Tuning a helical minibinder against PTS glucose transporter subunit IIA

The starting design is a 64-residue minibinder that lays two helices against its target, the PTS glucose transporter subunit IIA from Xylanimonas.

Target sequence: MHHPPAGGGGRPRSRGREGAQGRRGHRRHAGGLGRAGHRGHRGRHPGLGHRGPALTGRLAVVAPVAGTVIPLAEIPDPVFSAGLVGPGSAVAPDPAAGGRAVAPVTGTVVKLHPHAYVVAAPDGRGVLVHLGIDTVQLHGEGFELHVAEGDTVEAGQHLVTWDPAAVRSGGRSPVVPVVALDAAADALDDVAAVGTALTTTDVLFSVAPR

Starting binder sequence: MSERRRRIFRRLRRYERRFRRKLRRIMRENGLYDPNSEKGRRMIESLYFYMYIVREFFQQRLLA

The predicted pose of the binder on its target:
């Protein structure tokens, strides 16, 4: 059975992540003393270390579900799609990945409902994850919580088990909006390109320092 | 009230004003505001939930 490529033709590649900036022209020889065996597992800290971090940090937001990036504007909810809750992105869950929903940032679970949660980073920046559209109407059916409000969690930690396929078969969209709260519309960096397939360890977008 | 709390409160008030203005416009432009229609009821339910979530987030920052 042949399924179409996940939007491969529209290869997004915004260079917003400055990927080309890696002073790679002289970066590292394999024999460079900072790499190979003596700190093999450290030679590739993601996004950290090429110079000391700024005093205000960039907040990486990982995809809370595995799936394909879709534009905020295509969410079938005019409140999210018009950006009323805040700037952000969205993920269409991969049907093969099951119903694992994770923390988008390391921090504290400041609000937790079966179908939606907010995690606040230590500096107070919050990220809202909403599992499906109109899923408040399900009253928690099909959602299982693994944490409680007030818990400290790490990015990628499993918070909710749900069933995107059942949400779809019940007539609702399983799309997952991911929104930065109290953020300016232009505060997002490194936004993953539309059509990209992500796992729950991949960055969906970052929030610039505040 | 401290300066930090005043800033957070001002941001919450600004957020609420923008949210309500844009929502009313979107509902008017799309014919979605009718509490007796299915679309109208869903929109109203979503509004309450989203505003509640945002208010709760700001309230926790005000208490911190």
């Amino acid at each position: 059975m042949h399924h179409p490529p996940a939007g491969g033709g529209g290869r997004p590649r915004s260079r917003g992540r400055e990927g080309a900036q890696g002073r790679r022209g002289h970066r590292r020889h394999a024999g460079g003393l900072g790499r190979a065996g003596h700190r093999g597992h450290r030679g590739r800290h993601p996004g950290l270390g090429h110079r000391g971090p700024a005093l205000t940090g960039r907040l990486a937001v990982v995809a809370p579900v595995a799936g394909t990036v879709i534009p905020l504007a295509e969410i079938p909810d005019p409140v999210f799609s018009a950006g009323l809750v805040g700037p952000g992105s969205a993920v269409a869950p991969d049907p093969a990945a099951g119903g694992r929903a994770v923390a988008p940032v390391t921090g504290t679970v400041v609000k937790l409902h079966p179908h939606a949660y907010v995690v606040a980073a230590p500096d107070g920046r919050g990220v809202l994850v909403h599992l499906g559209i109109d899923t408040v109407q399900l009253h928690g059916e099909g959602f299982e919580l693994h944490v409680a409000e007030g818990d400290t969690v790490e990015a990628g930690q499993h918070l909710v088990t749900w069933d995107p396929a059942a949400v779809r078969s019940g007539g609702r969209s399983p799309v997952v909006p991911v929104v930065a709260l109290d953020a300016a519309a232009d505060a997002l960096d490194d936004v993953a390109a539309v059509g990209t397939a992500l796992t729950t360890t991949d960055v969906l977008f970052s929030v610039a320092p505040r | 009230m401290s300066e930090r709390r005043r800033r957070i409160f001002r941001r919450l008030r600004r957020y609420e004003r923008r949210f309500r203005r844009k929502l009313r416009r979107i509902m008017r432009e799309n014919g979605l505001y009718d509490p007796n229609s299915e679309k109208g009821r869903r929109m109203i339910e979503s509004l309450y939930f989203y505003m509640y979530i945002v208010r709760e987030f700001f309230q926790q920052r005000l208490l911190a």

The binder's first helix covers a nonpolar patch around target P78, V79 and L84, using F19, K22, L23 and I26. The second helix makes most of the contacts. Its F49 sits among target H113, H115 and H130, Y50 reaches target D77 and F80, and I53 and F57 rest on the target's strands. Salt bridges join binder R11 and R61 to target D182, binder R42 to target D134, and binder E56 to target K111.

All structures and outcomes here come from computer prediction, with nothing measured in a laboratory. Each trial mutates the working design, the best binder so far, and is compared with it.

Trial 1. S to E at position 46 ranks worse and is set aside. The small serine, on the second helix, only grazes target D77 and D134. Glutamate puts a negative charge beside both, so repulsion is the likely cause. The binder shifts, and its Y50 trades a hydrogen bond with target D77 for one with target H130.

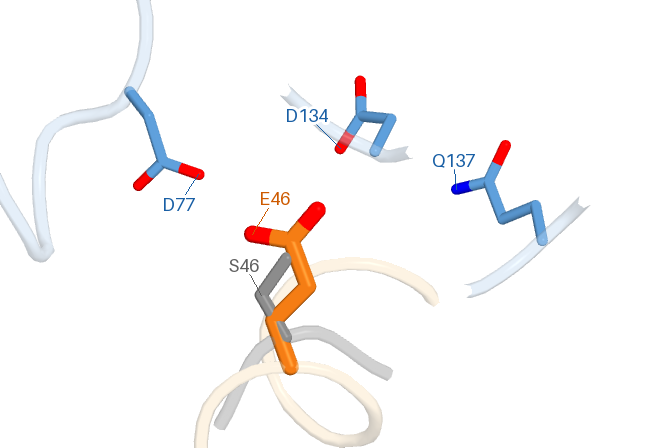
S to E at position 46 near target D77, D134 and Q137, with the old side chain gray, the new one orange and target residues blue. The close-ups each come from a single predicted structure, whose polar contacts are dashed; the text goes by what most predictions agree on, which may be fewer bonds.

Trial 2. Y to D at position 48 gives a predicted gain and enters the working design. Neither side chain makes a lasting contact with the target from this second-helix position. The only new feature, binder R42 approaching the like-charged target R172, would not be expected to help, so the contacts leave the gain unexplained.

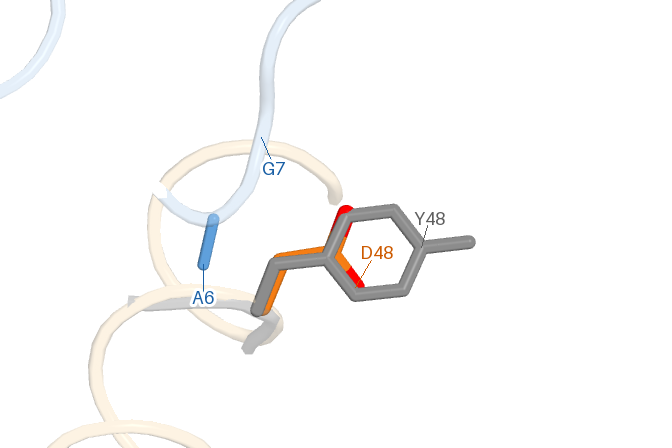
Y to D at position 48 with target A6 and G7, the old binder overlaid on the new pose.

Trial 3. With Q to Y at position 60, predicted affinity increases, and the mutation is kept. Near the end of the second helix, glutamine rests on target V110 alone, whereas tyrosine also reaches target A120. The ring probably covers this nonpolar strand surface more fully. Binder Y15 also gains a hydrogen bond to the backbone of target L84, and binder R61 settles against target G124.

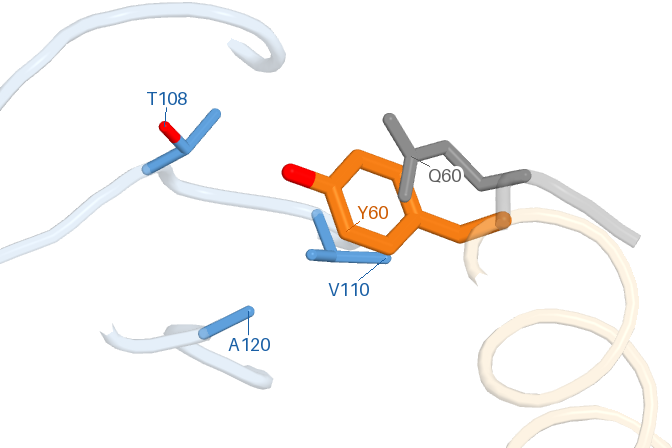
Q to Y at position 60 beside target T108, V110 and A120.

Trial 4. F to Y at position 58 ranks about the same, so phenylalanine stays. Both rings lie against target D182, and the tyrosine hydroxyl adds a hydrogen bond to it. That bond may merely replace ones the two groups would otherwise make with water.

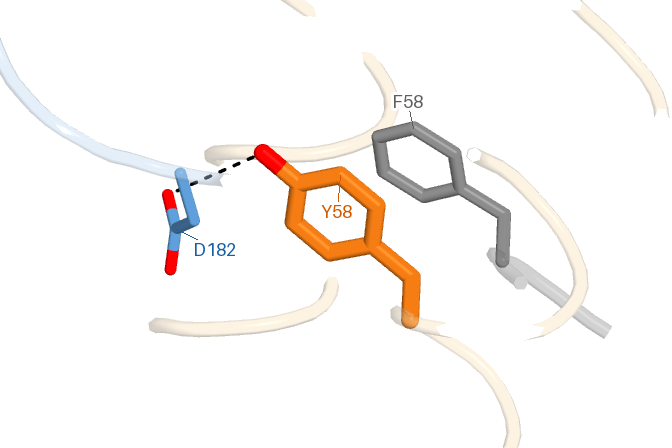
F to Y at position 58 beside target D182.

Trial 5. F to M at position 57 together with R to I at position 61 ranks far worse, and both are dropped. In the working design, F57 lies on target R125, G126 and L181, while R61 hydrogen-bonds to the backbone of target G124 and forms a salt bridge with target D182. The variant has no reliable pose. Losing the flat ring, the positive charge or both could be responsible.

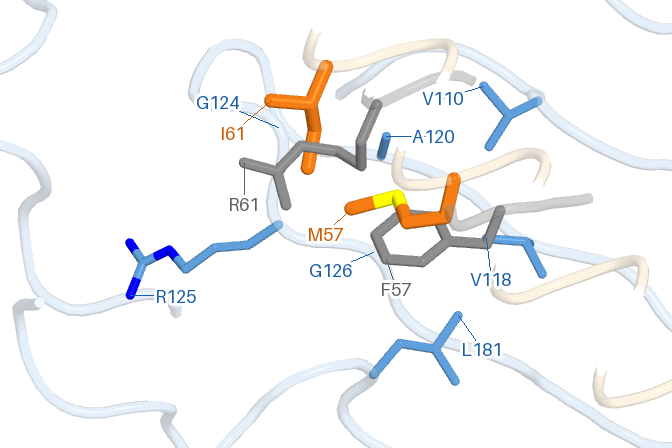
F to M at position 57 and R to I at position 61, with target G124, R125, G126 and L181.

Trial 6. R to Y at position 42 leaves predicted affinity essentially unchanged and is not adopted. In the working design this arginine, early in the second helix, leans on target Q137, and tyrosine does the same. A positive charge seems dispensable here, at least in this pose.

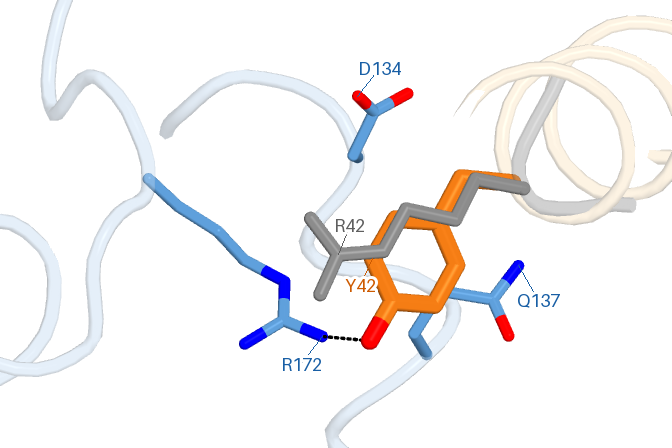
R to Y at position 42 near target D134, Q137 and R172.

Trial 7. I to P at position 53 with F to A at position 57 gives a large predicted loss, and the working design stands. I53 normally fits against target K111, V118 and L128, one helical turn from where F57 covers target G126 and L181. The variant cannot be placed with confidence. Proline tends to break a helix and alanine removes most of a large side chain, so either could be the cause.

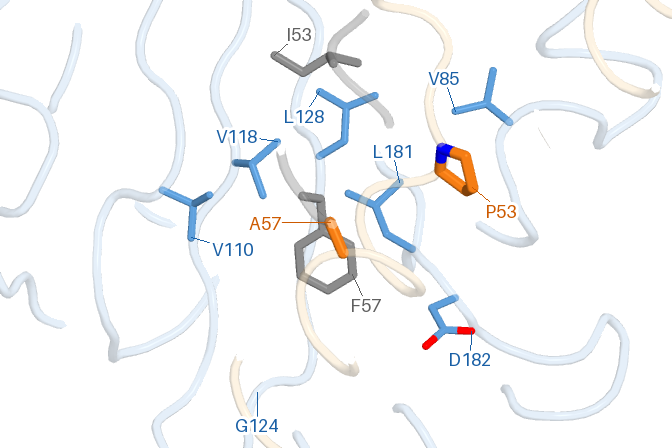
I to P at position 53 and F to A at position 57, overlaid on the earlier pose near target V118, L128 and L181.

Trial 8. G to L at position 40 with E to D at position 45 is predicted to bind better, and both are carried forward. Position 40 has no stable target contact before or after, although leucine generally suits a helix better than glycine. E45 lies along target V136 and Q137, whereas the shorter aspartate hydrogen-bonds to Q137. The binder also shifts: its Y15 now bonds to the backbone of target D182, and its I26 leaves target P78 and L84. The gain cannot be assigned to either mutation alone.

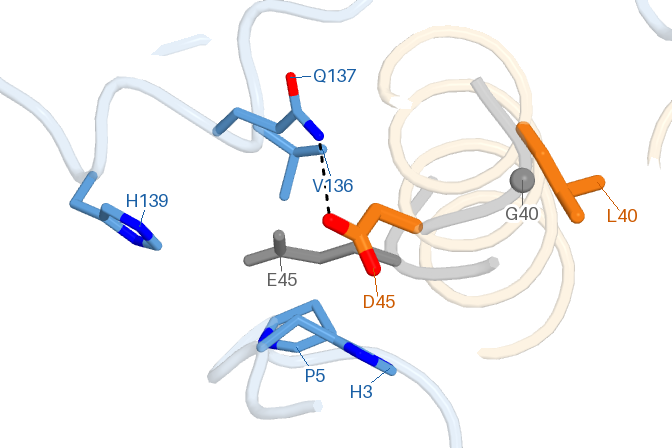
G to L at position 40 and E to D at position 45, with target V136, Q137 and H139.

Trial 9. Predicted affinity is lower with R to I at position 11, R to Y at position 18 and R to K at position 61, so none is retained. Isoleucine gives up the salt bridge from R11 to target D182. Lysine keeps the bridge from position 61, but loses contact with target G124 and lies near the positive target R210. The binder takes a different pose, with position 18 moving from target L84 to target R28. Weaker anchoring at D182 is one plausible contributor.

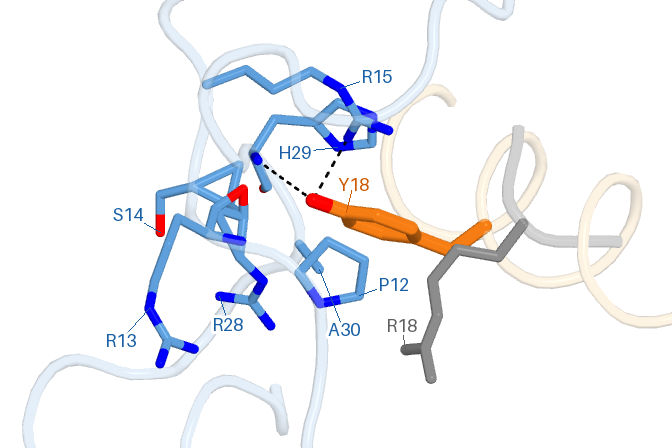
R to Y at position 18 with target R15, R28 and H29, the old binder overlaid on the new pose.

Trial 10. Y to K at position 15 ranks far worse and is discarded. From the first helix, tyrosine rests on target V85 and hydrogen-bonds to the backbones of target V85 and D182. Lysine still finds backbone partners, at target L84 and V85, but loses the packing and the link to D182, and the binder shifts. Hydrogen bonding alone apparently cannot replace a ring that spans two target loops.

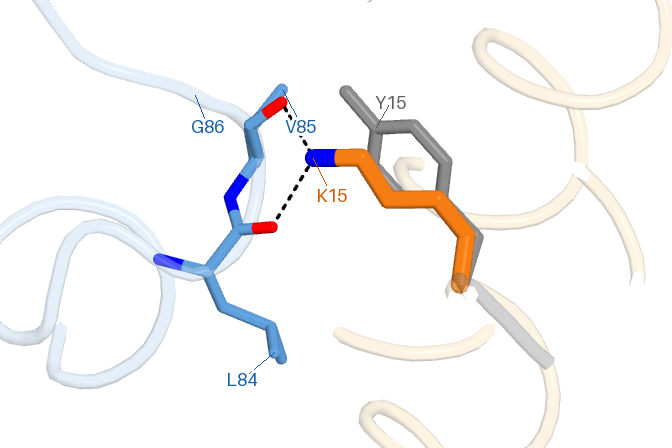
Y to K at position 15 with target L84, V85 and G86, the old binder overlaid on the new pose.

Trial 11. S to E at position 46, tried on the present working design, again gives a predicted loss, and serine stays. By now the serine hydrogen-bonds to target D134. Glutamate removes that bond and brings its charge close to target D77 and D134, while binder F19, K22 and R42 each lose a contact. The same result in two backgrounds supports charge repulsion as the explanation.

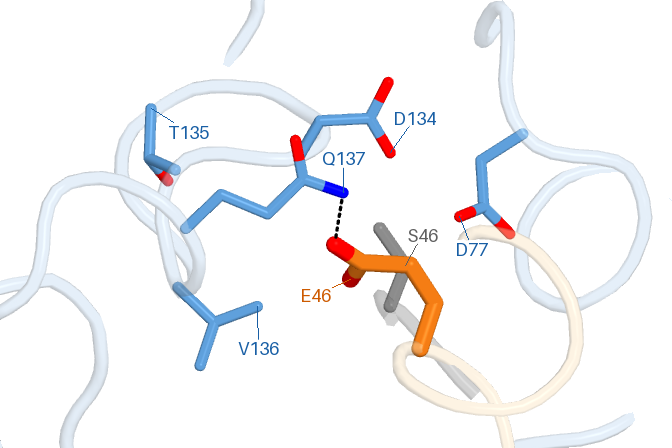
S to E at position 46 near target D77, D134 and V136.

Trial 12. K to M at position 22, Y to L at position 50 and A to Q at position 64 together rank better and join the working design. Methionine keeps lysine's contacts with target P78 and L84, without bringing a charge to that nonpolar patch. Leucine retains tyrosine's contacts with target V79, F80 and V85 but gives up target D77 and H130. As the binder shifts, its S46 takes over the hydrogen bond to D77. Position 64, at the chain's end, stays clear of the target. A better nonpolar fit is a reasonable inference, though no mutation is tested alone.

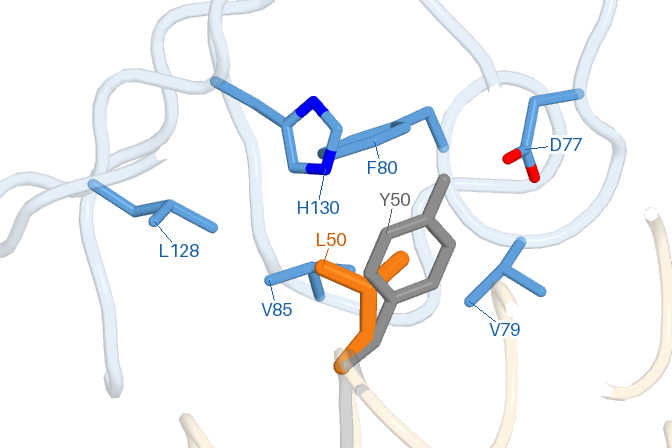
Y to L at position 50 among target D77, V79, F80 and V85.

Trial 13. With R to K at position 11, Y to L at position 15 and R to H at position 18, predicted affinity decreases, and the set is rejected. Lysine preserves the salt bridge to target D182. Leucine loses both of tyrosine's backbone hydrogen bonds and only brushes target L84. Histidine stays on L84 but lacks arginine's bond to the backbone of target G83. The lost bonds may explain the result, although the binder also shifts and its R42 loses a salt bridge to target D134.

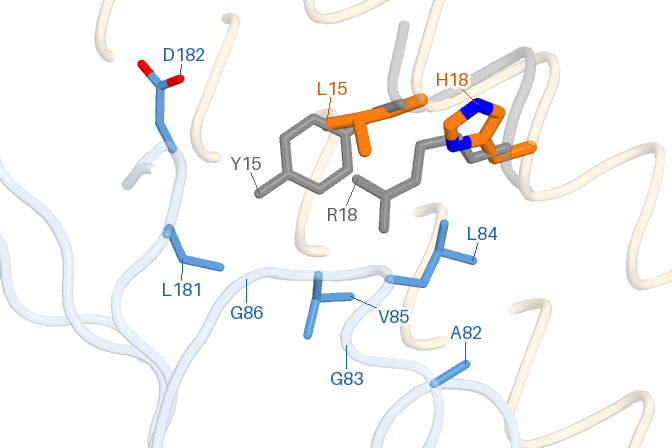
Y to L at position 15 and R to H at position 18, beside target G83, L84, V85 and D182.

Trial 14. M to L at position 43 makes no real difference to the ranking, so methionine remains. Both side chains rest on target P78, despite a shift in pose. Either medium-sized nonpolar residue seems adequate for this contact.

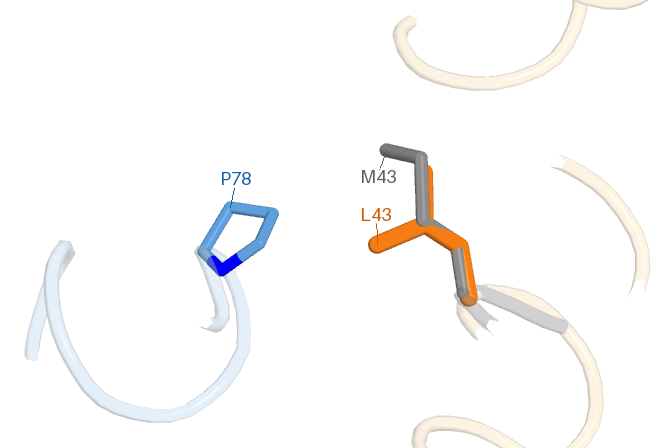
M to L at position 43 beside target P78.

Trial 15. R to W at position 18, F to K at position 58 and Y to L at position 60 are together predicted to bind far worse and are not kept. They alter three separate contacts: R18 with target G83 and L84, F58 with target D182, and Y60 with target V110 and A120. No dependable pose emerges, so the contacts cannot show which change matters most.

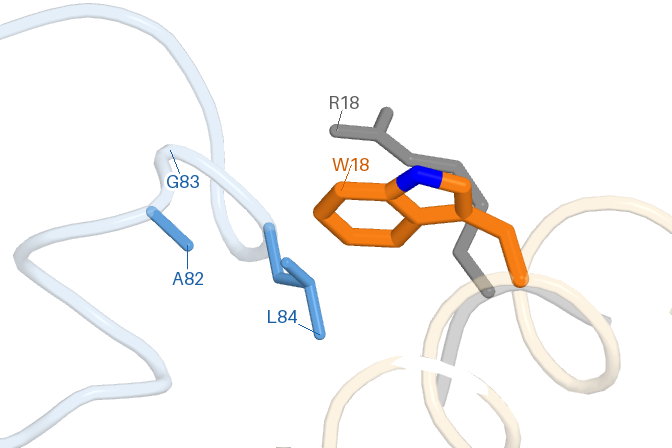
R to W at position 18, overlaid on the earlier pose near target A82, G83 and L84.

Trial 16. F to Y at position 19, Y to F at position 52 and F to W at position 58 give a large predicted loss, leaving the working design as it is. F19 sits on target V79 and L84, whereas tyrosine hardly reaches L84. Removing the hydroxyl of Y52 removes its hydrogen bond to target H113 and most of that contact. Tryptophan still lies on target D182, but in the shifted pose binder R11 and Y15 lose contacts with it. Even swaps among aromatic residues can be costly, though the blame here cannot be divided.

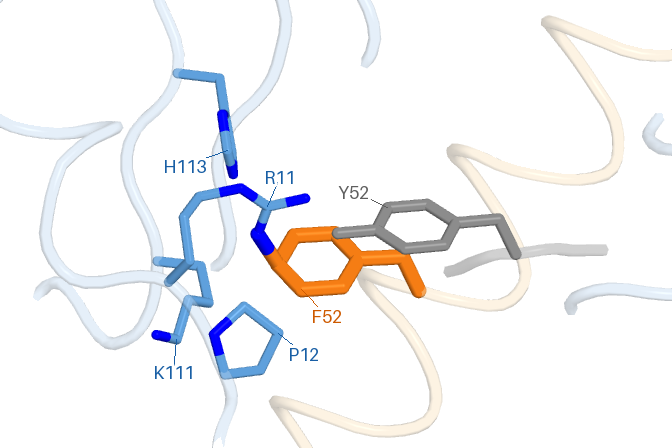
Y to F at position 52 near target K111 and H113.

Trial 17. L to A at position 63 ranks about level with the working design and is not taken up. The pose shifts, but neither residue engages the target from this far end of the second helix, which fits the neutral result.

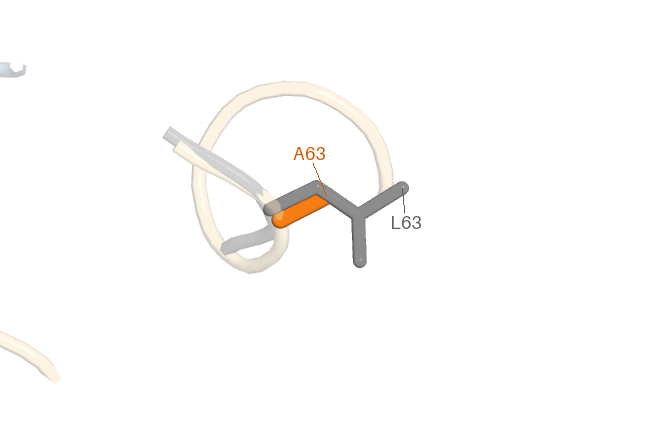
L to A at position 63, with no target residue close enough to be drawn.

Trial 18. R to P at position 42, L to G at position 50 and R to I at position 61 rank far worse and are abandoned. They remove the salt bridges to target D134 and D182, along with the side chain covering target V79, F80 and V85. The variant has no trustworthy pose. Proline and glycine may also destabilize the second helix, so several causes are possible.

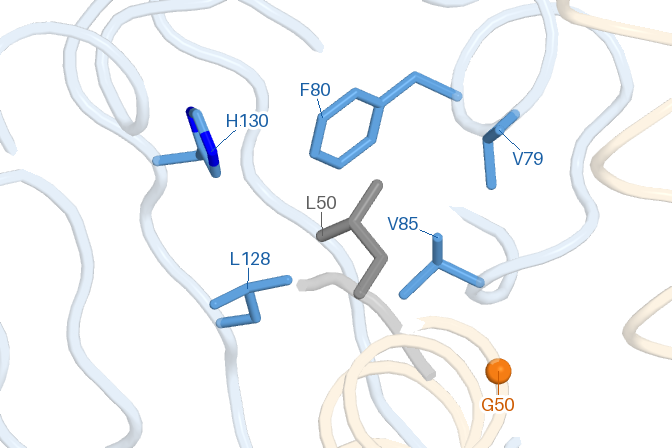
L to G at position 50, overlaid on the earlier pose near target V79, F80 and V85.

The best design overall is the one from trial 12, which combines the mutations of trials 2, 3, 8 and 12. It ranks far better than the start, and its interface is predicted with confidence.

Final binder sequence: MSERRRRIFRRLRRYERRFRRMLRRIMRENGLYDPNSEKLRRMIDSLDFLMYIVREFFQYRLLQ

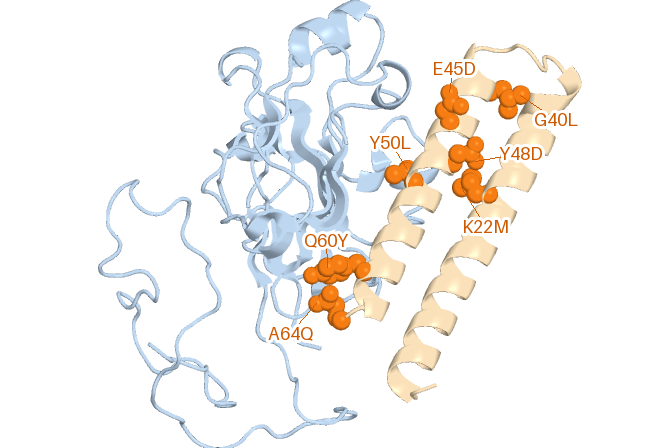
The whole final complex, with the target pale blue, the binder pale orange and side chains that differ from the start shown as orange spheres.

For this target, the predictions favor nonpolar cover of the patch formed by P78, V79, F80, L84 and V85, supplied by binder F19, M22, L47 and L50, with methionine or leucine at 43. Along the target's strands, the best design places F49 among the histidines, I53 on L128, F57 on G126 and L181, and Y60 on V110 and A120. Single mutations most clearly support tyrosine at binder positions 15 and 60, while 58 accepts phenylalanine or tyrosine.

Around these contacts, the favored design offers positive side chains at 11 and 61 to target D182, and E56 to target K111. Hydrogen bonds run from binder R18 to the backbone of target G83, from D45 to target Q137, from Y52 to target H113, and from the small, neutral S46 to target D77. The predictions argue against glutamate at 46, next to the target's two aspartates, and against lysine at 15. On the weaker evidence of combined mutations, they also discourage proline or glycine at the second helix's contact positions and the loss of F57 or R61.